A tryptophan, the only one in the chain, sits amid the methionine-rich strands and loops that form the site on this target, the copper chaperone PCu(A)C from Actinomycetes. The binder is a 94-residue minibinder. All structures and binding effects here are computed, not measured.

Target: MNLTRRTSTLLAALSVTGLVLTGCSSNQPAAAAKESDSVVVREQWVKAADSGMTAAFAELQNTGDSDVHVVGASSPASSRIELHEMATGADGAMVMRPKEGGFVIPAGGTHVLAAGDDHLMLMDVTSPLTPGADAEFTLEFEDASSTTFTAQVRDFSGAQENYEPGTMDMDGSPTPAPAHGG

Starting binder: GEKKKFNVQLILRLKNGYFVPKEFDVEISKETIKRLYKNTKRDLKKAGLPDDGITVSEEYVLPDYNKAPVVTEEEARKTVKLVKKMKKEAKKNQ

A model of the two together, with the target as the first chain:
């Protein structure tokens, strides 16, 4: 069999060659570096909630030489997570909305998810997030890689202020003190 | 009266699911912020706008997104305008 021919028959021989390769071990070439390989998650936490909506925060560090694109997030604690931004709306007012295209972590840099800024929005908490517990999150990247991290459940930011939100009654509505360590 | 730091937050939700947050800090007396809060809620009610999206606290708290009343864009603009009026009045008393 002379497979060195320059004819359309060589394309058919590639199909036969493909069947021969089927008998070989499943060698996968070494994949290029994945976006997830460069990402370090730090200072991650989620605001306590029994149900409904809440937010999660973190510092997303990129140790690599290329920008990393976060395109999704998930958690067993919520049926849906959105990647939110603060943006100027049509009338010039600030709005909080899903960020089209997700988050970009600059090469060698850090992207901060913070209150009043970009963040993960848990749209429907399905398992109570109790202060002092942990919640698992998965970030999804543009290259289809992912990373998982555990976030601390808190009532407040990690800076632990001496400030208790239940101390003021403006209109007779009860404002319960936050339960910490629940 | 003694001046303290207060955080004022507004959270609204548009029909398309977007949130309209606004917040500011002021350092004024408790008596003054209570008056401004009541006046702002009164003005919202008189305008036919939801008044339950505003929170005043002595400490920063994350917004309770579950309390965000659903409003039209026009209602959001009017509500934000009244909260901006509250902010301007609070700043005069600092």
């Amino acid at each position: 069999m002379n497979l060195t021919r320059r004819t359309s028959t060589l394309l058919a021989a590639l199909s036969v060659t493909g069947l021969v390769l089927t008998g070989c071990s499943s060698n996968q070439p070494a994949a290029a570096a994945k976006e997830s390989d460069s990402v370090v998650v730090r200072e991650q936490w989620v605001k306590a909630a029994d149900s409904g909506m809440t937010a999660a925060f973190a510092e997303l560090q990129n140790t690599g030489d290329s920008d990393v694109h976060v395109v999704g997030a998930s958690s067993p604690a919520s049926s849906r997570i959105e990647l939110h931004e603060m943006a100027t709306g049509a009338d010039g007012a600030m709005v909080m909305r899903p960020k089209e295209g997700g988050f970009v972590i600059p090469a060698g840099g850090t992207h901060v998810l913070a209150a009043g800024d970009d963040h993960l929005m848990l749209m429907d908490v399905t398992s109570p997030l109790t202060p002092g517990a942990d919640a698992e999150f998965t970030l999804e990247f543009e290259d289809a890689s992912s990373t998982t991290f555990t976030a601390q459940v808190r009532d407040f930011s990690g800076a632990q202020e001496n400030y208790e939100p239940g101390t003021m009654d403006m209109d007779g509505s009860p404002t319960p003190a936050p339960a910490h360590g629940g | 009266g003694e001046k303290k730091k207060f955080n004022v937050q507004l959270i609204l939700r548009l029909k398309n699911g977007y949130f309209v947050p606004k917040e500011f800090d002021v350092e004024i007396s408790k008596e003054t912020i209570k008056r401004l809060y009541k006046n702002t809620k009164r003005d919202l009610k008189k305008a036919g706008l939801p008044d339950d999206g505003i929170t005043v606290s002595e400490e920063y708290v994350l917004p309770d997104y579950n309390k965000a009343p659903v409003v039209t864009e026009e209602e959001a603009r009017k509500t934000v305008k009244l909260v901006k009026k509250m902010k301007k009045e609070a700043k005069k008393n600092q």

Each variant is compared with its parent, the best design so far.

## Variant 1

If the parent acquires Y18→E, which way does binding move? Sharply downward, the prediction says. Binder Y18, on the second strand, rests against target R97 and P98. Glutamate could in principle pair with the arginine, yet no reliable complex emerges, suggesting that charge is a poor substitute for the ring's packing.

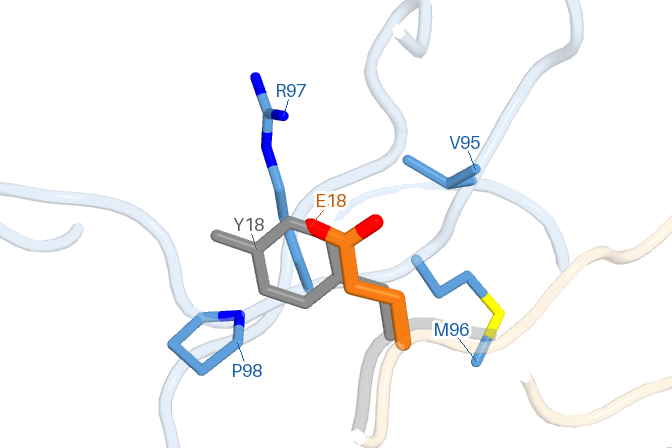
Y18→E beside target R97 and P98, with the old side chain gray, the new one orange and target residues blue. Here and below, any dashes link polar atoms that lie close in one sampled model; the text goes by what most predictions agree on, which may be fewer bonds.

## Variant 2

Would the loop edits E58→L, E59→N and N66→Y mature affinity? No, they are predicted to erode it severely. In the parent, E58 grazes target Y163 and M168, E59 lies near target E164, and N66 fits against target G52 and M53, hydrogen-bonding to the M53 backbone. The variant cannot be placed with confidence. Tyrosine may not fit where asparagine does, but no edit is isolated.

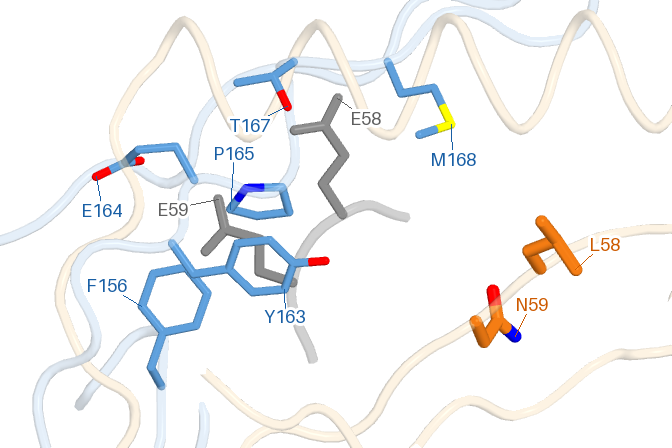
E58→L and E59→N laid onto the parent's pose, near target Y163, E164 and M168.

## Variant 3

With F6→I, K38→T and K41→R, does the binder become less sticky? No, it is modelled as about equally sticky. On the first strand, I6 preserves the contact with target M168. On the first helix, T38 gives up a faint touch on target M170, R41 forms a salt bridge with target D171, and unedited K30 settles against M168. These exchanges bring no net gain and are not kept.

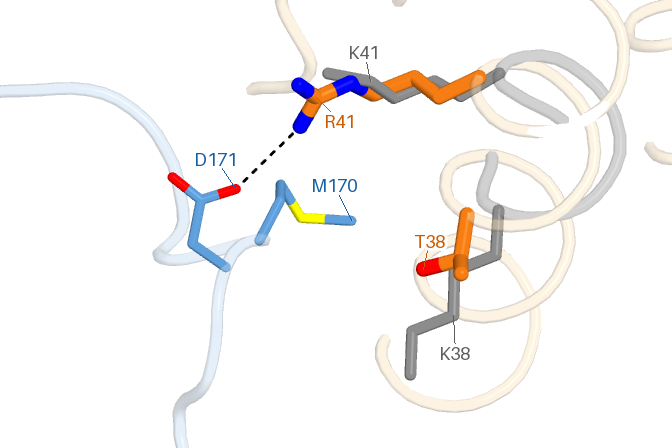
K38→T and K41→R near target M170 and D171.

## Variant 4

Suppose the parent takes on Y18→D, K41→E and Y65→F: where does binding go? Downward, by prediction. The binder shifts, and its D18 makes a salt bridge with target R97 but lacks the P98 contact. Binder E41 leaves target D171, while loop residue F65 still meets target M53, M96 and M121. Reduced packing at position 18 is a plausible cause, though the other edits may contribute.

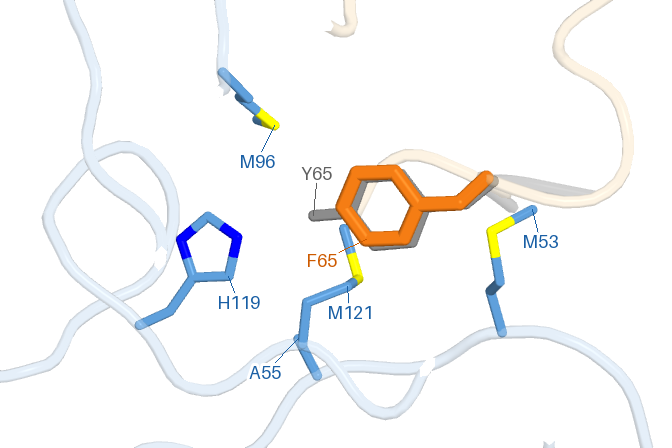
Y65→F among target M53, M96 and M121.

## Variant 5

Do K30→R, Y37→S and L62→F count as affinity-maturing? No, computed affinity falls steeply. On the parent's first helix, K30 brushes target M168 and Y37 leans on target M170. Its loop residue L62 nestles among target W45, K47, F57 and A115, with a backbone hydrogen bond to K47. Two hydrophobic patches change at once, and either could explain why no dependable pose remains.

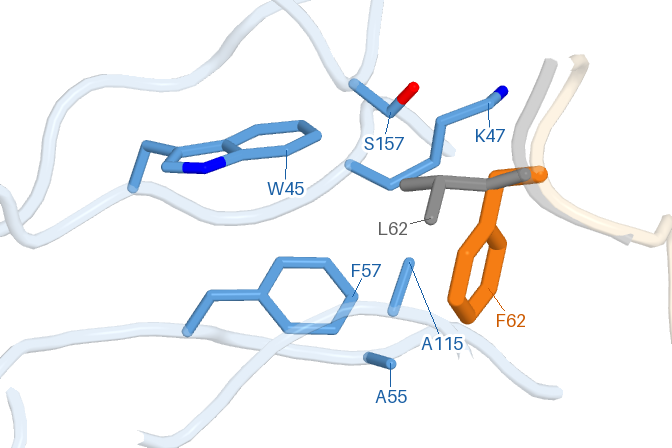
L62→F beside target W45, K47, F57 and A115.

## Variant 6

Is a binder carrying Y18→L, K34→W and E59→W less sticky? Yes, far less in the model, with no convincing placement. The ring that lies against target R97 and P98 is gone, and bulky tryptophans replace a helix lysine touching target M170 and a loop glutamate near target E164. Lost packing and crowding are both possible causes.

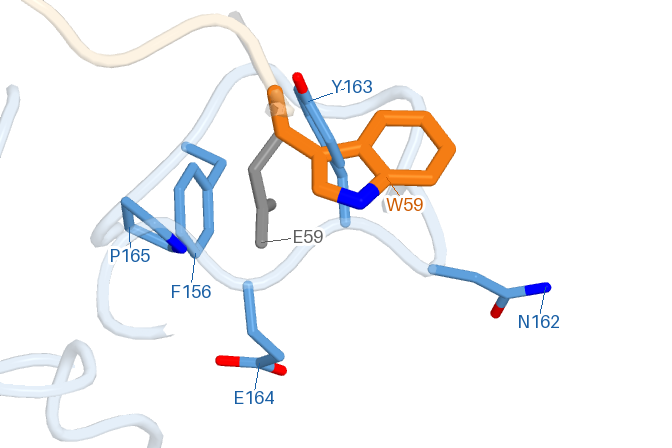
E59→W laid onto the parent's pose, near target Y163, E164 and P165.

## Variant 7

Were the parent to gain only L62→F, which direction would binding take? Steeply downward, according to the calculation. This edit alone leaves the complex unresolved. Both side chains are hydrophobic, so the pocket formed by target W45, K47, F57 and A115 probably selects for shape, accepting branched leucine over a larger, rigid ring.

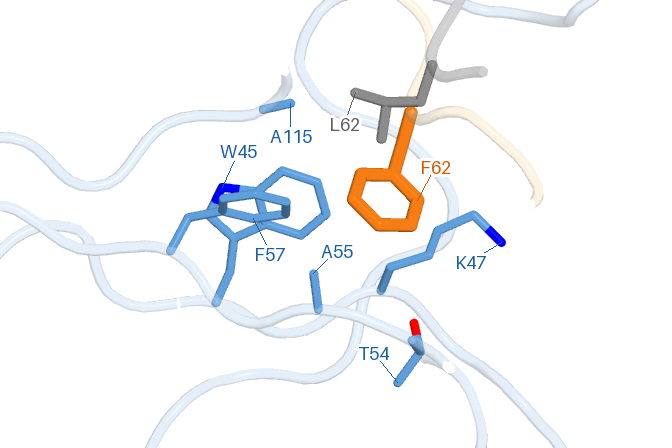
L62→F with target W45, K47, A55 and F57.

## Variant 8

Is I54→V an affinity-maturing edit? No, predicted affinity stays about flat. Neither side chain at this third-strand position holds a contact with the target. The binder shifts, its R77 gaining a salt bridge with target D91 as its K34 loses target M170, changes that may cancel. The parent stays.

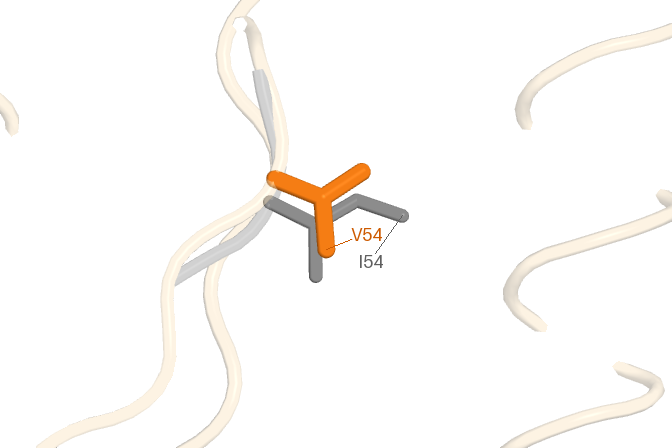
I54→V, with no target residue close enough to draw.

## Variant 9

Does E59→M make the binder less sticky? Yes, it is predicted to. The edit removes a negative charge near target E164, and the methionine settles on target Y163 as the binder moves. Both changes look favorable, so the contacts do not explain the loss.

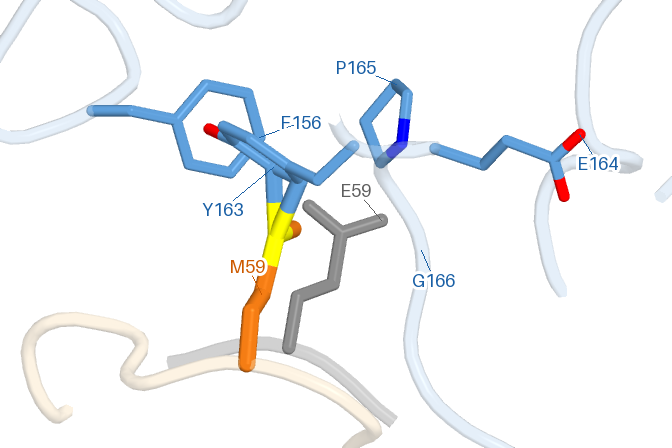
E59→M near target Y163 and E164.

## Variant 10

Imagine the parent with K34→A, E59→D and Y65→I: how does binding respond? It drops heavily in the model, and no trustworthy pose is found. Alanine shortens the side chain that meets target M170, and aspartate keeps the like charge near target E164. Isoleucine removes the ring lying among target M53, M96 and M121. Methionines pack well against aromatic rings, making that edit a suspect, though an unproven one.

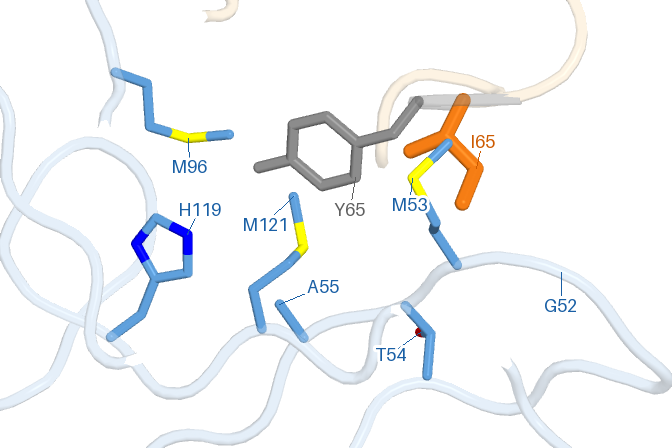
Y65→I laid onto the parent's pose, among target M53, M96 and M121.

## Variant 11

Would R13→L, E58→W and Y65→D qualify as affinity maturation? No, expected affinity erodes badly, and the binder's placement becomes uncertain. In the parent, first-strand R13 only skims target M53 and M123, as E58 does target Y163 and M168. Replacing binder Y65 with aspartate offers a small, charged group to a methionine cluster, which is probably costly, but the three effects cannot be separated.

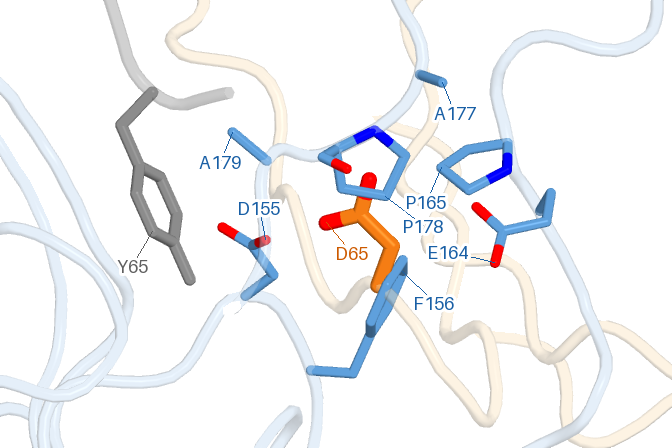
Y65→D laid onto the parent's pose, with target D155, F156 and E164.

## Variant 12

With R13→K alone, does the binder lose stickiness? Yes, a great deal by prediction, leaving no credible complex. Lysine keeps the positive charge, and the original arginine makes only glancing contact with target M53 and M123. Those contacts do not account for so large an effect.

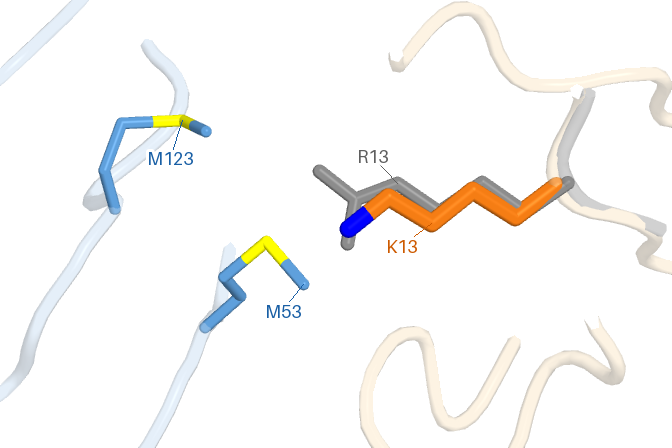
R13→K near target M53 and M123.

## Variant 13

If N66→D enters the parent, where does binding head? Far downward in the calculation, without a well-defined pose. Binder N66 sits against target G52 and M53 and hydrogen-bonds to the M53 backbone. Aspartate is nearly the same size but is charged and lacks the amide's hydrogen-bond donor, suggesting that this spot needs a neutral amide.

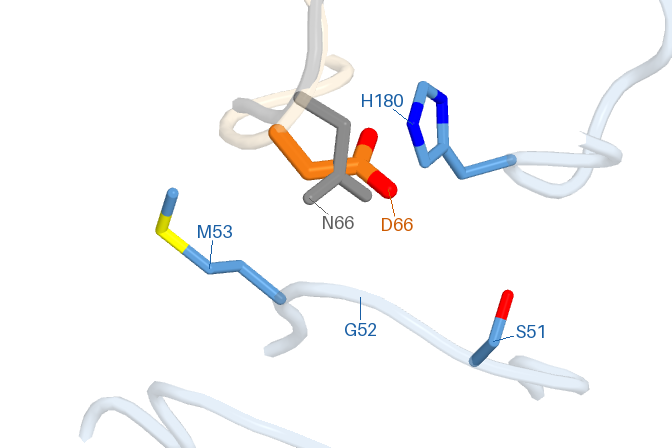
N66→D beside target G52 and M53.

## Variant 14

Do K22→M, I54→V and N93→L mature affinity? Yes, predicted affinity rises greatly, and this variant becomes the parent. The positions lie on the binder's second strand, third strand and second helix, and none holds a target contact before or after, so direct contacts cannot explain the gain. The pose changes, perhaps through altered packing within the binder. I54→V is neutral alone, which points to the other edits or to the combination.

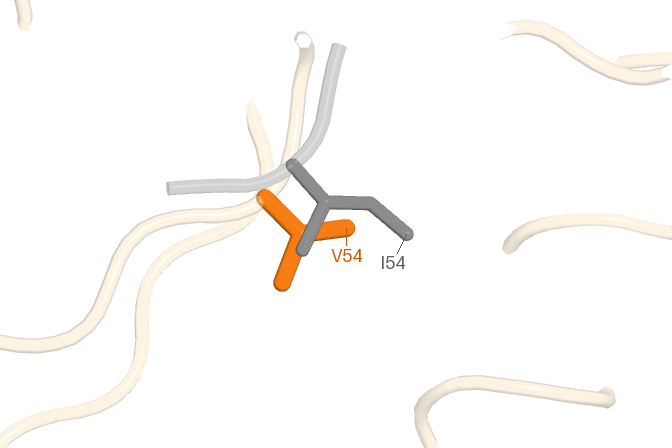
I54→V, with no target residue near enough to show.

## Variant 15

Given K34→N, V56→D and Y60→T, is the new parent less sticky? Yes, the model makes it so. Binder K34 and third-strand V56 both press on target M170, and their replacements lose it. Loop position 60 trades light contact with target A115 and S157 for light contact with F156 and S157, while binder P21 slips off target V95 as the pose moves. Uncovering hydrophobic M170 may be part of the cost. The edits are dropped.

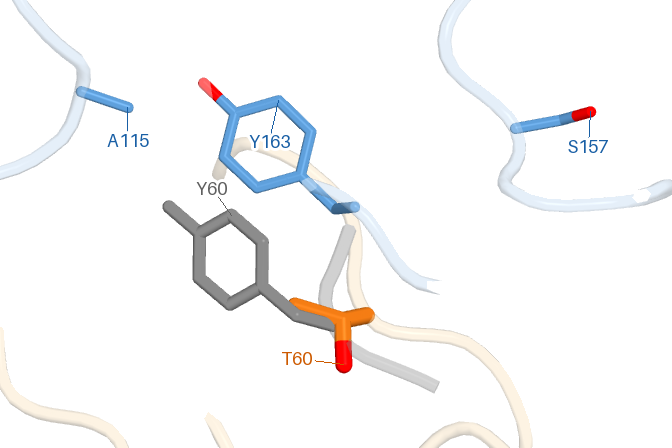
Y60→T near target A115, S157 and Y163.

## Variant 16

Should the parent acquire P21→L, which way would binding move? Upward, the prediction says, and the edit is kept. This second-strand position retains target M86, gives up target V95 and gains a backbone-to-backbone hydrogen bond with target M94. Unlike proline, leucine has a backbone NH, which probably extends the pairing between binder and target strands. The binder also shifts, bringing V80, K81 and K84 of its second helix onto target D91.

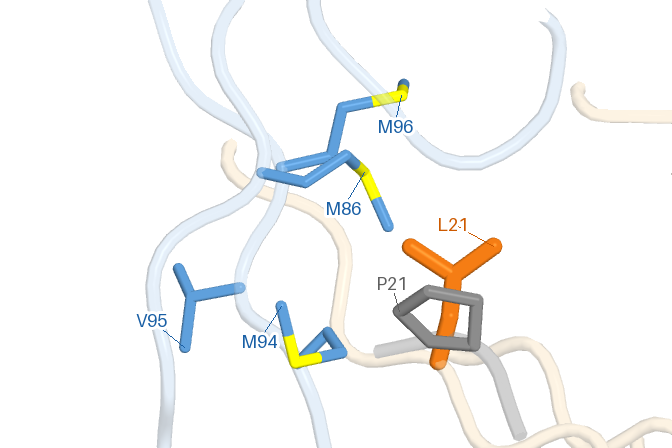
P21→L beside target M86, M94 and V95.

## What the target wants

The best design carries P21→L, K22→M, I54→V and N93→L. It is predicted to bind far better than the start, with a confidently modelled interface.

Final binder: GEKKKFNVQLILRLKNGYFVLMEFDVEISKETIKRLYKNTKRDLKKAGLPDDGVTVSEEYVLPDYNKAPVVTEEEARKTVKLVKKMKKEAKKLQ

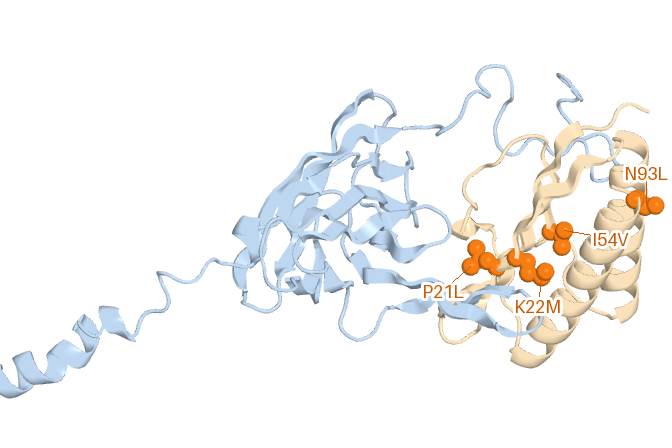
The final complex, with the target pale blue, the binder pale orange and side chains that differ from the start as orange spheres.

The predictions favor a binder strand that pairs with the target's backbone, F19 with target M96 and L21 with target M94, while Y18 lays its ring over target V95, R97 and P98. In the binder's loop, they favor leucine at 62 for the pocket beside target W45, asparagine at 66 for the target M53 backbone, and probably an aromatic ring at 65 for the methionine cluster. Binder F6, K30, K34 and V56 surround target M170, and binder K84 forms a salt bridge with target D91, though their separate contributions are untested. Binder M22, V54 and L93 are favored as a set despite making no steady contact.

The predictions disfavor an acid in place of binder Y18, phenylalanine at 62, methionine at 59, and even the seemingly mild R13→K and N66→D. On this surface, shape and backbone hydrogen bonds appear to matter more than added charge pairs.